# Side-chain replacements in a nanobody against a phage major structural protein

The target was a phage major structural protein.

Target sequence: MIKITSPEQELYDYFYAFSQSSGYKTYDHLPMQQENAPYPFVIVGNIQVVPIATKTSLNGNVLITIDIWGDKKQRFTVSDMAERFFRAAIGQVLTDDYRFYGRVEDQSKEFTQDQSVPDTVLNRATLILNLNIL

Starting nanobody, numbered sequentially along the chain: QLQLVESGGGLVQAGGSMRLSCAASGTSNVRPDGWHRQAPGKQRELVARIIIVFTYYDDSVKGRFTISRDNTKNTVYLQMNSLKVEDTAVYYCAASKSRTLFPSASGVDYWGQGTQVTVSS

Predicted starting complex, target first:
């Protein structure tokens, strides 16, 4: 007896496994300081589902937030990692039970510097990946 | 309750090939997704795992073993080629709620009973 996982959960699992298969340290939460997370690392974070009705079915979009953190020396590395996620969200994405499509104009990435850690500057990329459920 | 049943093990000569299958039955939202093995006197170790299209292989089997799934049959497979004597072990099918490609044995939620694979020289 097969139980069907939600499309947003399967897409989350896809990008989490994508991150790990790319060799990245990957978390579902911002690591606490005592976890001593090595830079660079990736957070596969919040999920949002936006429903869209069509003539024949109820479809929707899934939005997934990706955060990438690097130390002050890793601006290029963070940019490269962000580009890999950005490209992975464009075109067809297949999971066990669903098919998704990402338009290039629907994806976003933003680069910032973060100083919440005393006496250091961190490089951060934040992506919102936006894929339509087919 | 999920039950995992392995098949396909047995005796094979070094250099040979063998395909293991693991069928799941019962009710669960967890699918078979990996293979571990345990040689005599050693701890159970991860051999291969598959999450969606992403795969992991232990370095000792990379390039020789291939994991695959048939979701319509709720079955996971391990194709083993170029078998070596050191591949001799009991092979266990695994299913895990974990989303990581690299779960330890303690992160596995369901195990099969195991199937013996013996590679003779």
């Amino acid at each position: 007896m097969i139980k069907i996982t939600s499309p947003e959960q399967e897409l989350y699992d896809y990008f989490y496994a994508f991150s790990q298969s790319s060799g990245y340290k990957t978390y579902d939460h911002l690591p606490m300081q005592q976890e001593n997370a090595p830079y660079p690392f990736v957070i596969v974070g919040n999920i949002q589902v936006v429903p869209i009705a069509t003539k024949t079915s109820l479809n929707g979009n899934v939005l997934i937030t990706i955060d990438i953190w690097g130390d002050k020396k890793q601006r290029f590395t963070v940019s490269d990692m962000a580009e890999r996620f950005f490209r992975a969200a464009i075109g067809q994405v297949l999971t066990d039970d669903y098919r998704f499509y990402g338009r290039v104009e629907d994806q976003s990435k933003e680069f910032t510097q973060d100083q919440s850690v005393p006496d250091t500057v961190l490089n951060r990329a934040t992506l919102i990946l936006n894929l339509n459920i087919l | 309750q999920l039950q995992l049943v392995e098949s396909g093990g047995g005796l094979v000569q070094a250099g040979g090939s063998m395909r293991l299958s693991c069928a799941a039955s019962g009710t669960s939202n967890v699918r078979p997704d990996g293979w571990h093995r345990q040689a005599p006197g050693k701890q159970r170790e991860l051999v291969a795992r598959i999450i969606i299209v992403f795969t992991y292989y232990d370095d000792s089997v990379k390039g020789r073993f291939t994991i695959s799934r048939d979701n319509t049959k709720n079955t996971v497979y391990l194709q083993m080629n170029s078998l070596k004597v050191e591949d001799t072990a009991v092979y266990y099918c695994a299913a895990s709620k974990s989303r990581t490609l690299f779960p330890s044995a303690s992160g596995v939620d369901y195990w099969g009973q195991g199937t013996q694979v013996t590679v003779s020289s």

All structures and outcomes here were computed predictions, and none was measured in an assay.

## Step 1: Thr100 to Asp

Following replacement of Thr100 with Asp in the binder's CDR3, the target was predicted to be bound better than by the starting design. Both side chains hydrogen-bonded to target Gln20. Next door, binder Arg99 exchanged packing against target Asp13 for Tyr12 and gained a salt bridge to Asp28, which may explain the benefit. This variant became the running best.

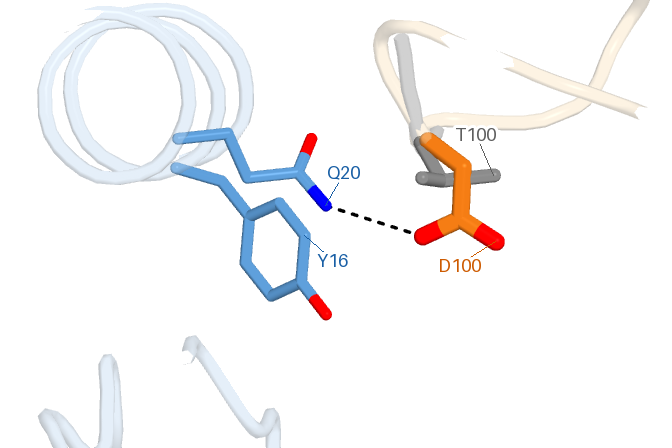
Thr100 to Asp beside target Tyr16 and Gln20, with the old side chain gray, the new one orange and target residues blue. Each close-up shows one of several predicted models, with close polar atoms joined by dashes; the text follows the consensus of the predictions, so the two can differ.

## Step 2: Asn29 to Phe

With Asn29 to Phe in place in CDR1, the binder was predicted to underperform the running best. Asn29 had only grazed target Lys3, whereas the ring rested against target Met1. That added contact did not explain the loss, and Asn29 stayed.

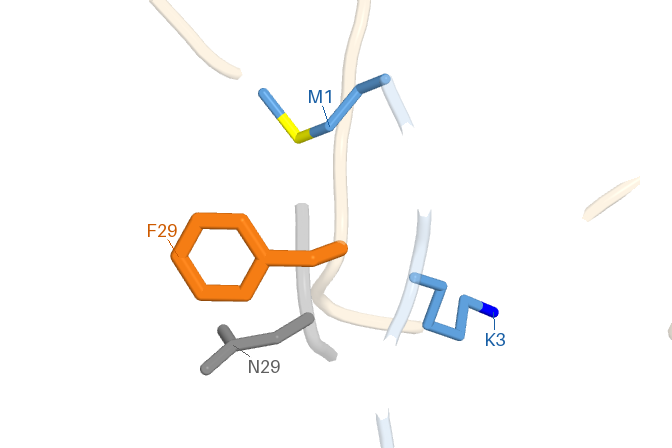
Asn29 to Phe, with target Met1 and Lys3.

## Step 3: Leu101 to Glu and Phe102 to Tyr

The CDR3 mutant combining Leu101 to Glu and Phe102 to Tyr looked like a large setback in predicted binding. Leu101 had packed against target Gln20 and Ser21 and made a backbone hydrogen bond to Gln20, which Phe102 touched lightly. The mutant could not be placed reliably on the target. A charge may be unwelcome where leucine lay against the helix, but the two effects could not be separated.

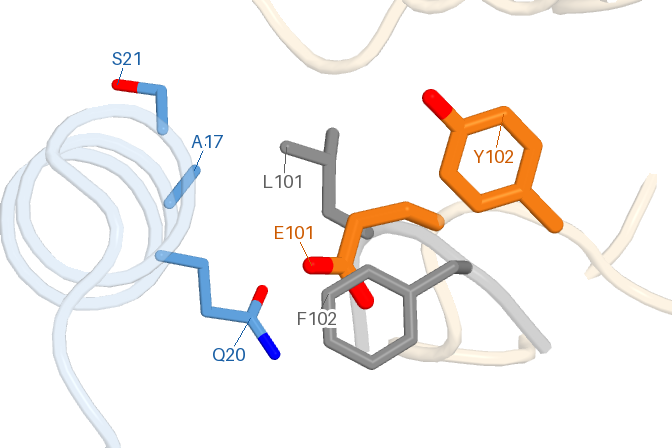
Leu101 to Glu and Phe102 to Tyr, with target Ala17, Gln20 and Ser21.

## Step 4: Ile51 to His

Ile51 to His was made in CDR2, and predicted affinity worsened sharply. Isoleucine had packed against target Ala17, while histidine only brushed Ala17 and Asp13. Binder Ile52 gained contact with target Asp13, but framework Asn71 lost its hydrogen bond to target Asp96. A polar ring was probably a poor partner for alanine's methyl group.

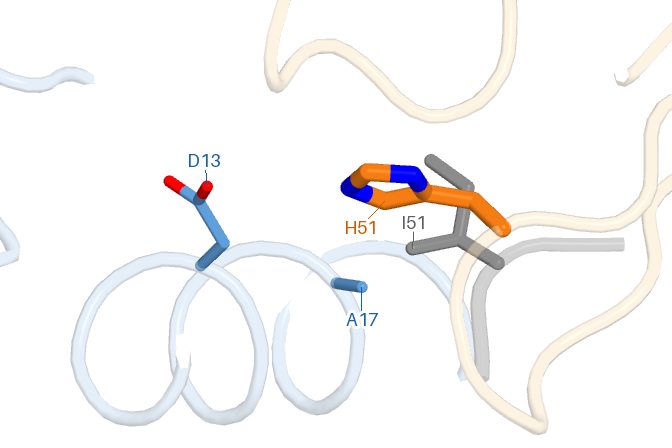
Ile51 to His, with target Asp13 and Ala17.

## Step 5: Ile51 to Tyr

The prediction for Ile51 to Tyr read as a loss in affinity. Tyrosine preserved the packing against target Ala17, perhaps why it cost less than histidine. Again, binder Ile52 reached target Asp13 and binder Asn71 let go of target Asp96, suggesting that a ring here disturbed neighboring contacts. Ile51 was retained.

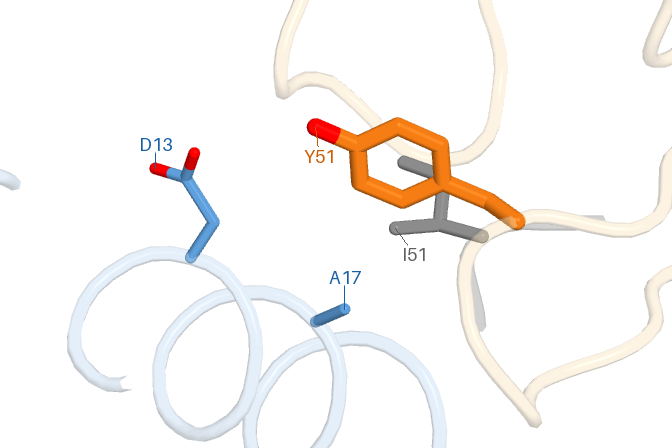
Ile51 to Tyr, with target Asp13 and Ala17.

## Step 6: Asp100 to Ser

After Asp100 to Ser, the target was expected to be bound more tightly than by the running best. Serine kept the hydrogen bond to target Gln20, so that bond needed no negative charge. The unchanged contacts left the gain itself unexplained. Ser100 was carried forward.

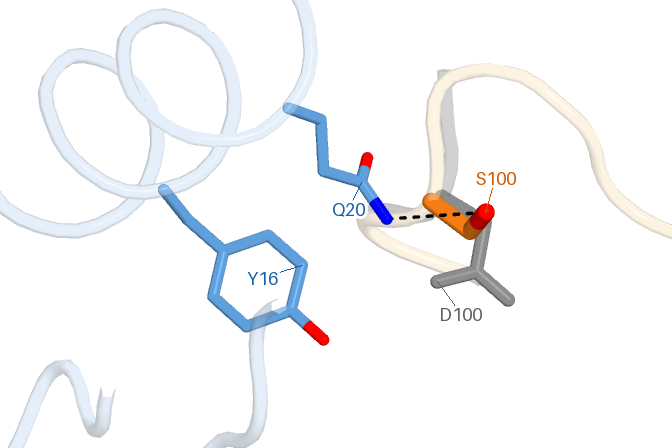
Asp100 to Ser, with target Tyr16 and Gln20.

## Step 7: Ile52 to Phe and Leu101 to Ser

With Ile52 to Phe in CDR2 and Leu101 to Ser in CDR3, the binder fell short of the running best in modelled affinity. Phe52 kept isoleucine's contacts with target Tyr14 and Thr95 and added Glu10, Asp13 and Asp96. Ser101, however, lost leucine's packing and backbone hydrogen bond and scarcely reached target Gln20.

Some packing appeared elsewhere, but the backbone hydrogen bonds from binder Gly26 and Ser28 to target Met1, and from Ser28 to target Lys3, disappeared. The losses may have outweighed the gains, though neither replacement could be blamed alone.

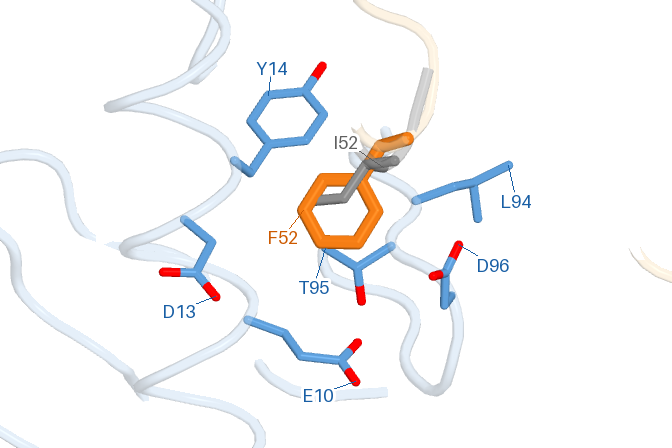
Ile52 to Phe, with target Glu10, Asp13, Tyr14, Thr95 and Asp96.

## Step 8: Asn29 to Phe

The Asn29 to Phe mutant, now built with Ser100, looked like a step backward in predicted binding. Asn29 had no stable contact in this background, and phenylalanine packed against target Lys3. Meanwhile, binder Gly26 and Ser28 lost their backbone bonds to the target's N-terminus. Together with step 2, this suggested that a bulky ring suited this part of CDR1 poorly.

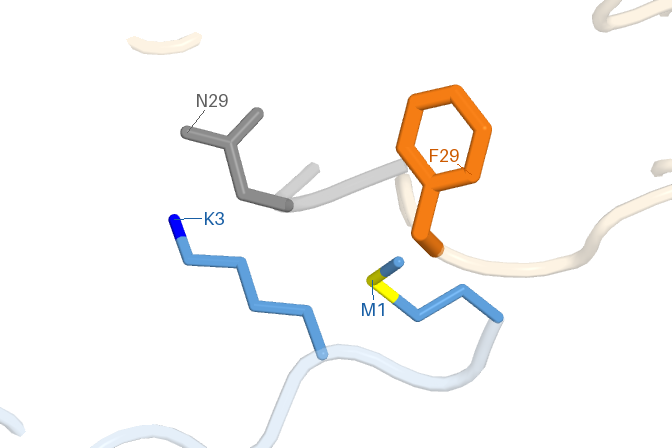
Asn29 to Phe near target Met1 and Lys3, with the old binder laid onto the new pose.

## Step 9: Ile51 to Phe and Ser100 to Gln

Ile51 to Phe and Ser100 to Gln were made together, and computed affinity dropped steeply. Phe51 still lay against target Ala17, but Gln100 lost the hydrogen bond to target Gln20, only skimming it and Tyr16. Binder Ile52 gained contact with target Asp13, while framework Asn74 parted from target Ile2. The ring, the longer polar side chain or both could have been responsible.

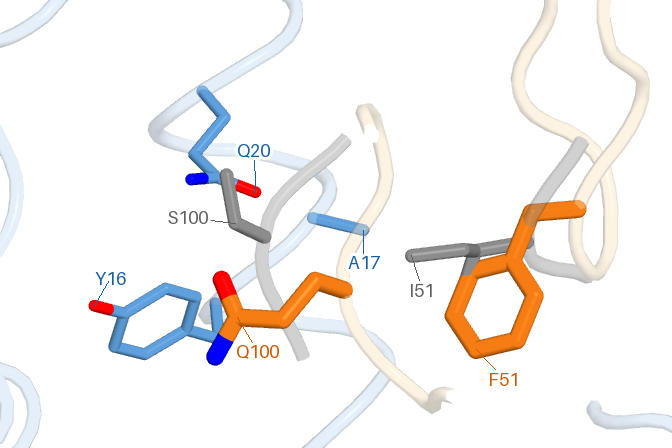
Ile51 to Phe and Ser100 to Gln, with target Tyr16, Ala17 and Gln20.

## Step 10: Phe54 to Tyr

For Phe54 to Tyr in CDR2, the prediction was a loss in affinity. Both rings packed against Tyr14, Ala17, Phe18 and Ser21 of the target helix. Tyrosine added a hydrogen bond to Tyr14, and binder Ile52 gained contact with target Asp13. These contacts did not account for the decline, although stripping water from a hydroxyl can cost more than one hydrogen bond repays.

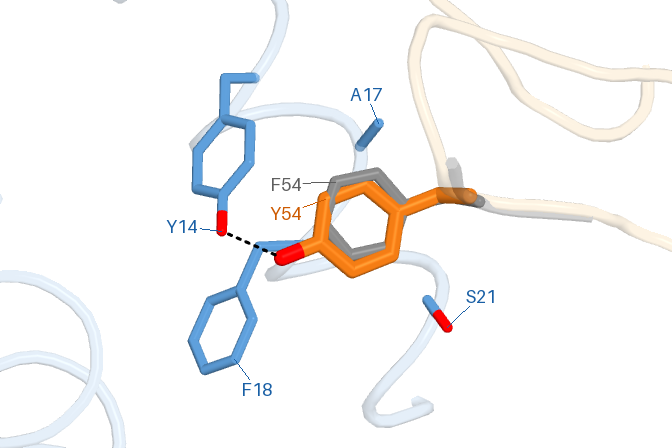
Phe54 to Tyr, with target Tyr14, Ala17, Phe18 and Ser21.

## Step 11: Ile51 to Trp and Ile52 to His

Following Ile51 to Trp and Ile52 to His, the target was predicted to be bound less well than by the running best. Trp51 left target Ala17 for Asp13, and His52 left target Tyr14 and Thr95 for Glu10, Asp13 and Asp96. Binder Val53 took up contact with Tyr14. Trading nonpolar packing for rings against acidic residues was plausibly unfavorable, though the individual costs were unresolved.

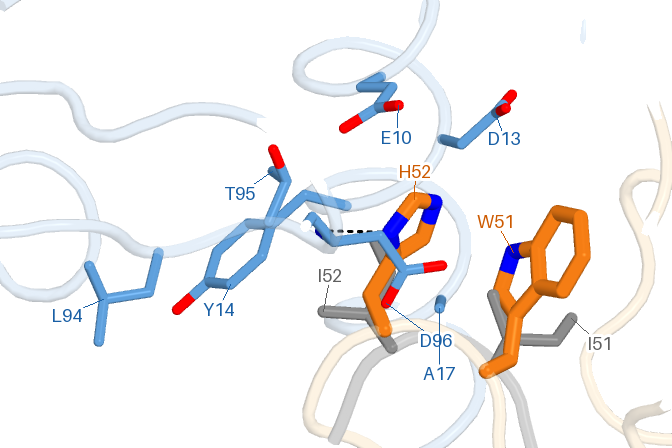
Ile51 to Trp and Ile52 to His, with target Glu10, Asp13, Tyr14, Ala17, Thr95 and Asp96.

## Step 12: Arg99 to Asn

With Arg99 to Asn in CDR3, the binder was expected to bind more weakly than the running best. Arginine had lain against target Tyr12 and Tyr16 and formed salt bridges with Asp13 and Asp28. Asparagine managed only the Tyr16 contact and a hydrogen bond to Asp13, and binder Ser100 lost its bond to target Gln20. The short, neutral amide apparently lacked the reach and charge to engage both acids.

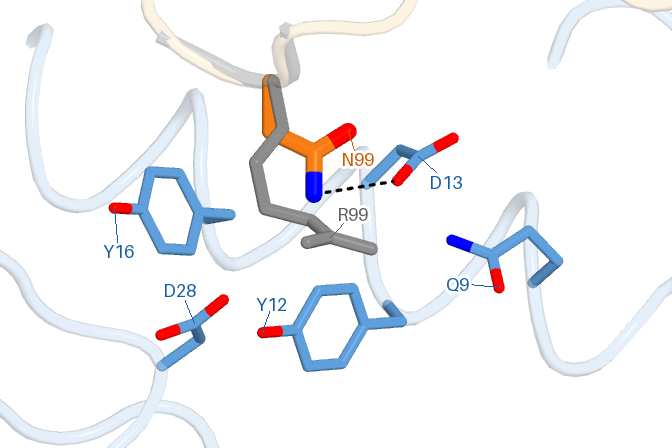
Arg99 to Asn, with target Tyr12, Asp13, Tyr16 and Asp28.

## Step 13: Lys97 to Arg and Gly107 to Asp

The CDR3 mutant carrying Lys97 to Arg and Gly107 to Asp looked like an improvement in predicted affinity. Neither position made a lasting contact with the target before or after, so the contacts offered no explanation. An effect on loop shape was possible, but neither replacement could be credited alone. Both entered the running best.

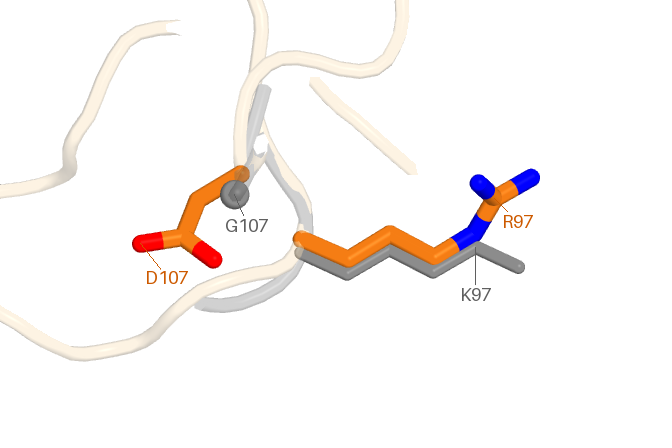
Lys97 to Arg and Gly107 to Asp, with no target residue close enough to be drawn.

## Step 14: Ser28 to Met and Arg99 to Asn

Ser28 to Met was paired with Arg99 to Asn, and predicted affinity worsened greatly. In CDR1, Ser28 had bonded backbone to backbone with target Met1 and Lys3, while Arg99 had bridged target Asp13 and Asp28. No dependable arrangement of the new complex emerged. Arg99 to Asn alone had cost less, hinting that methionine added harm, although the background had since changed.

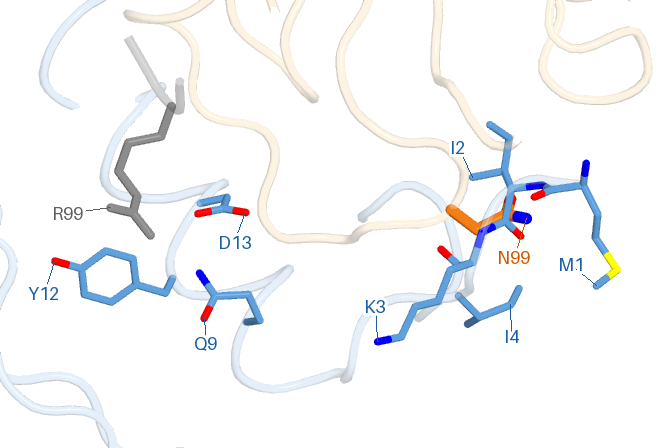
Arg99 to Asn, with the variant laid onto the earlier design's pose and target residues including Met1, Lys3, Tyr12 and Asp13.

## Step 15: Phe102 to Leu

The prediction for Phe102 to Leu pointed to a large loss in affinity. In the running best, the ring packed against target Gln20, whereas leucine found no consistent partner. A broad aromatic face probably covered the glutamine in a way the smaller side chain could not.

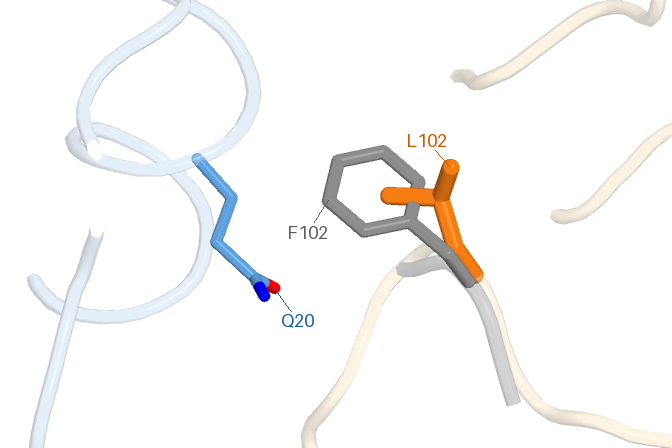
Phe102 to Leu, with target Gln20.

## Step 16: Leu101 to Val

After Leu101 to Val, the target was predicted to be bound far more weakly than by the running best. Valine kept the backbone hydrogen bond to target Gln20 but packed against Ala17 instead of Gln20 and Ser21. Binder Phe102 also lost its contact with Gln20. The shorter, β-branched residue may therefore have unsettled its neighbor too.

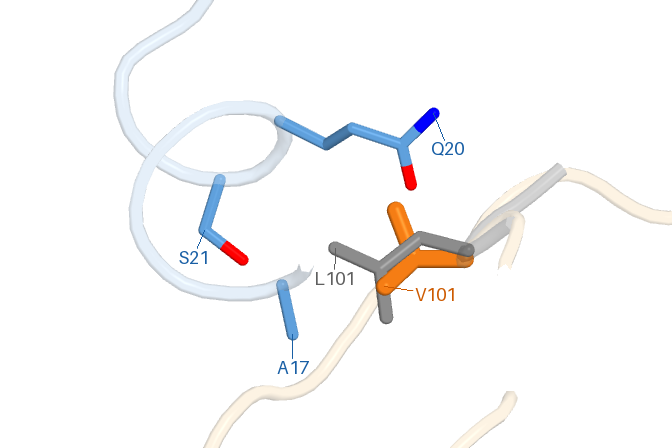
Leu101 to Val, with target Ala17, Gln20 and Ser21.

## The best design and what the target favored

The best design was that of step 13, which ranked far above the start in predicted binding. It carried Lys97 to Arg, Thr100 to Ser and Gly107 to Asp, and its interface was modelled with moderate confidence.

Final sequence: QLQLVESGGGLVQAGGSMRLSCAASGTSNVRPDGWHRQAPGKQRELVARIIIVFTYYDDSVKGRFTISRDNTKNTVYLQMNSLKVEDTAVYYCAASRSRSLFPSASDVDYWGQGTQVTVSS

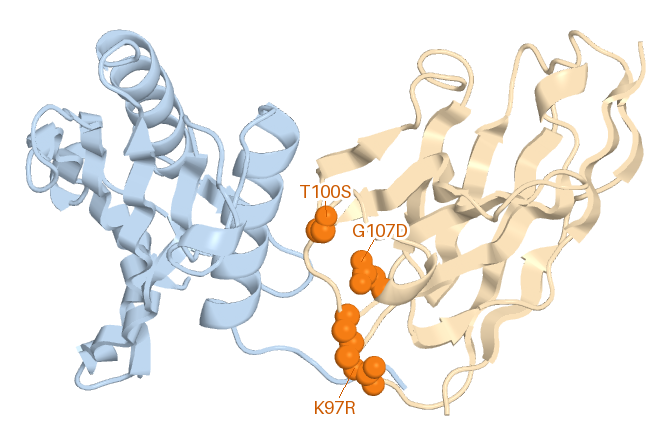
The final complex, with the target pale blue, the binder pale orange and side chains that differ from the start as orange spheres.

The predictions favored a nonpolar CDR2 against the target helix: Ile51 on Ala17, Phe54 among Tyr14, Ala17, Phe18 and Ser21, and probably Ile52, changed only in pairs, on Tyr14 and nearby Thr95. In CDR3 they favored a long, positive Arg99 for target Asp13 and Asp28, a small, polar Ser100 bonded to target Gln20, and Leu101 and aromatic Phe102 packed around that glutamine. Binder Arg97 and Asp107 helped as a pair, presumably indirectly.

CDR1 held the target's N-terminus through the backbones of Gly26 and Ser28. Binder Arg31, Arg69 and Asn71 engaged the target's acidic loop around Asp96, but were never varied.

The predictions disfavored rings at binder position 51, phenylalanine at 29, an added hydroxyl at 54 and smaller side chains at 99, 101 and 102. Extra contacts alone were no assurance of better predicted binding.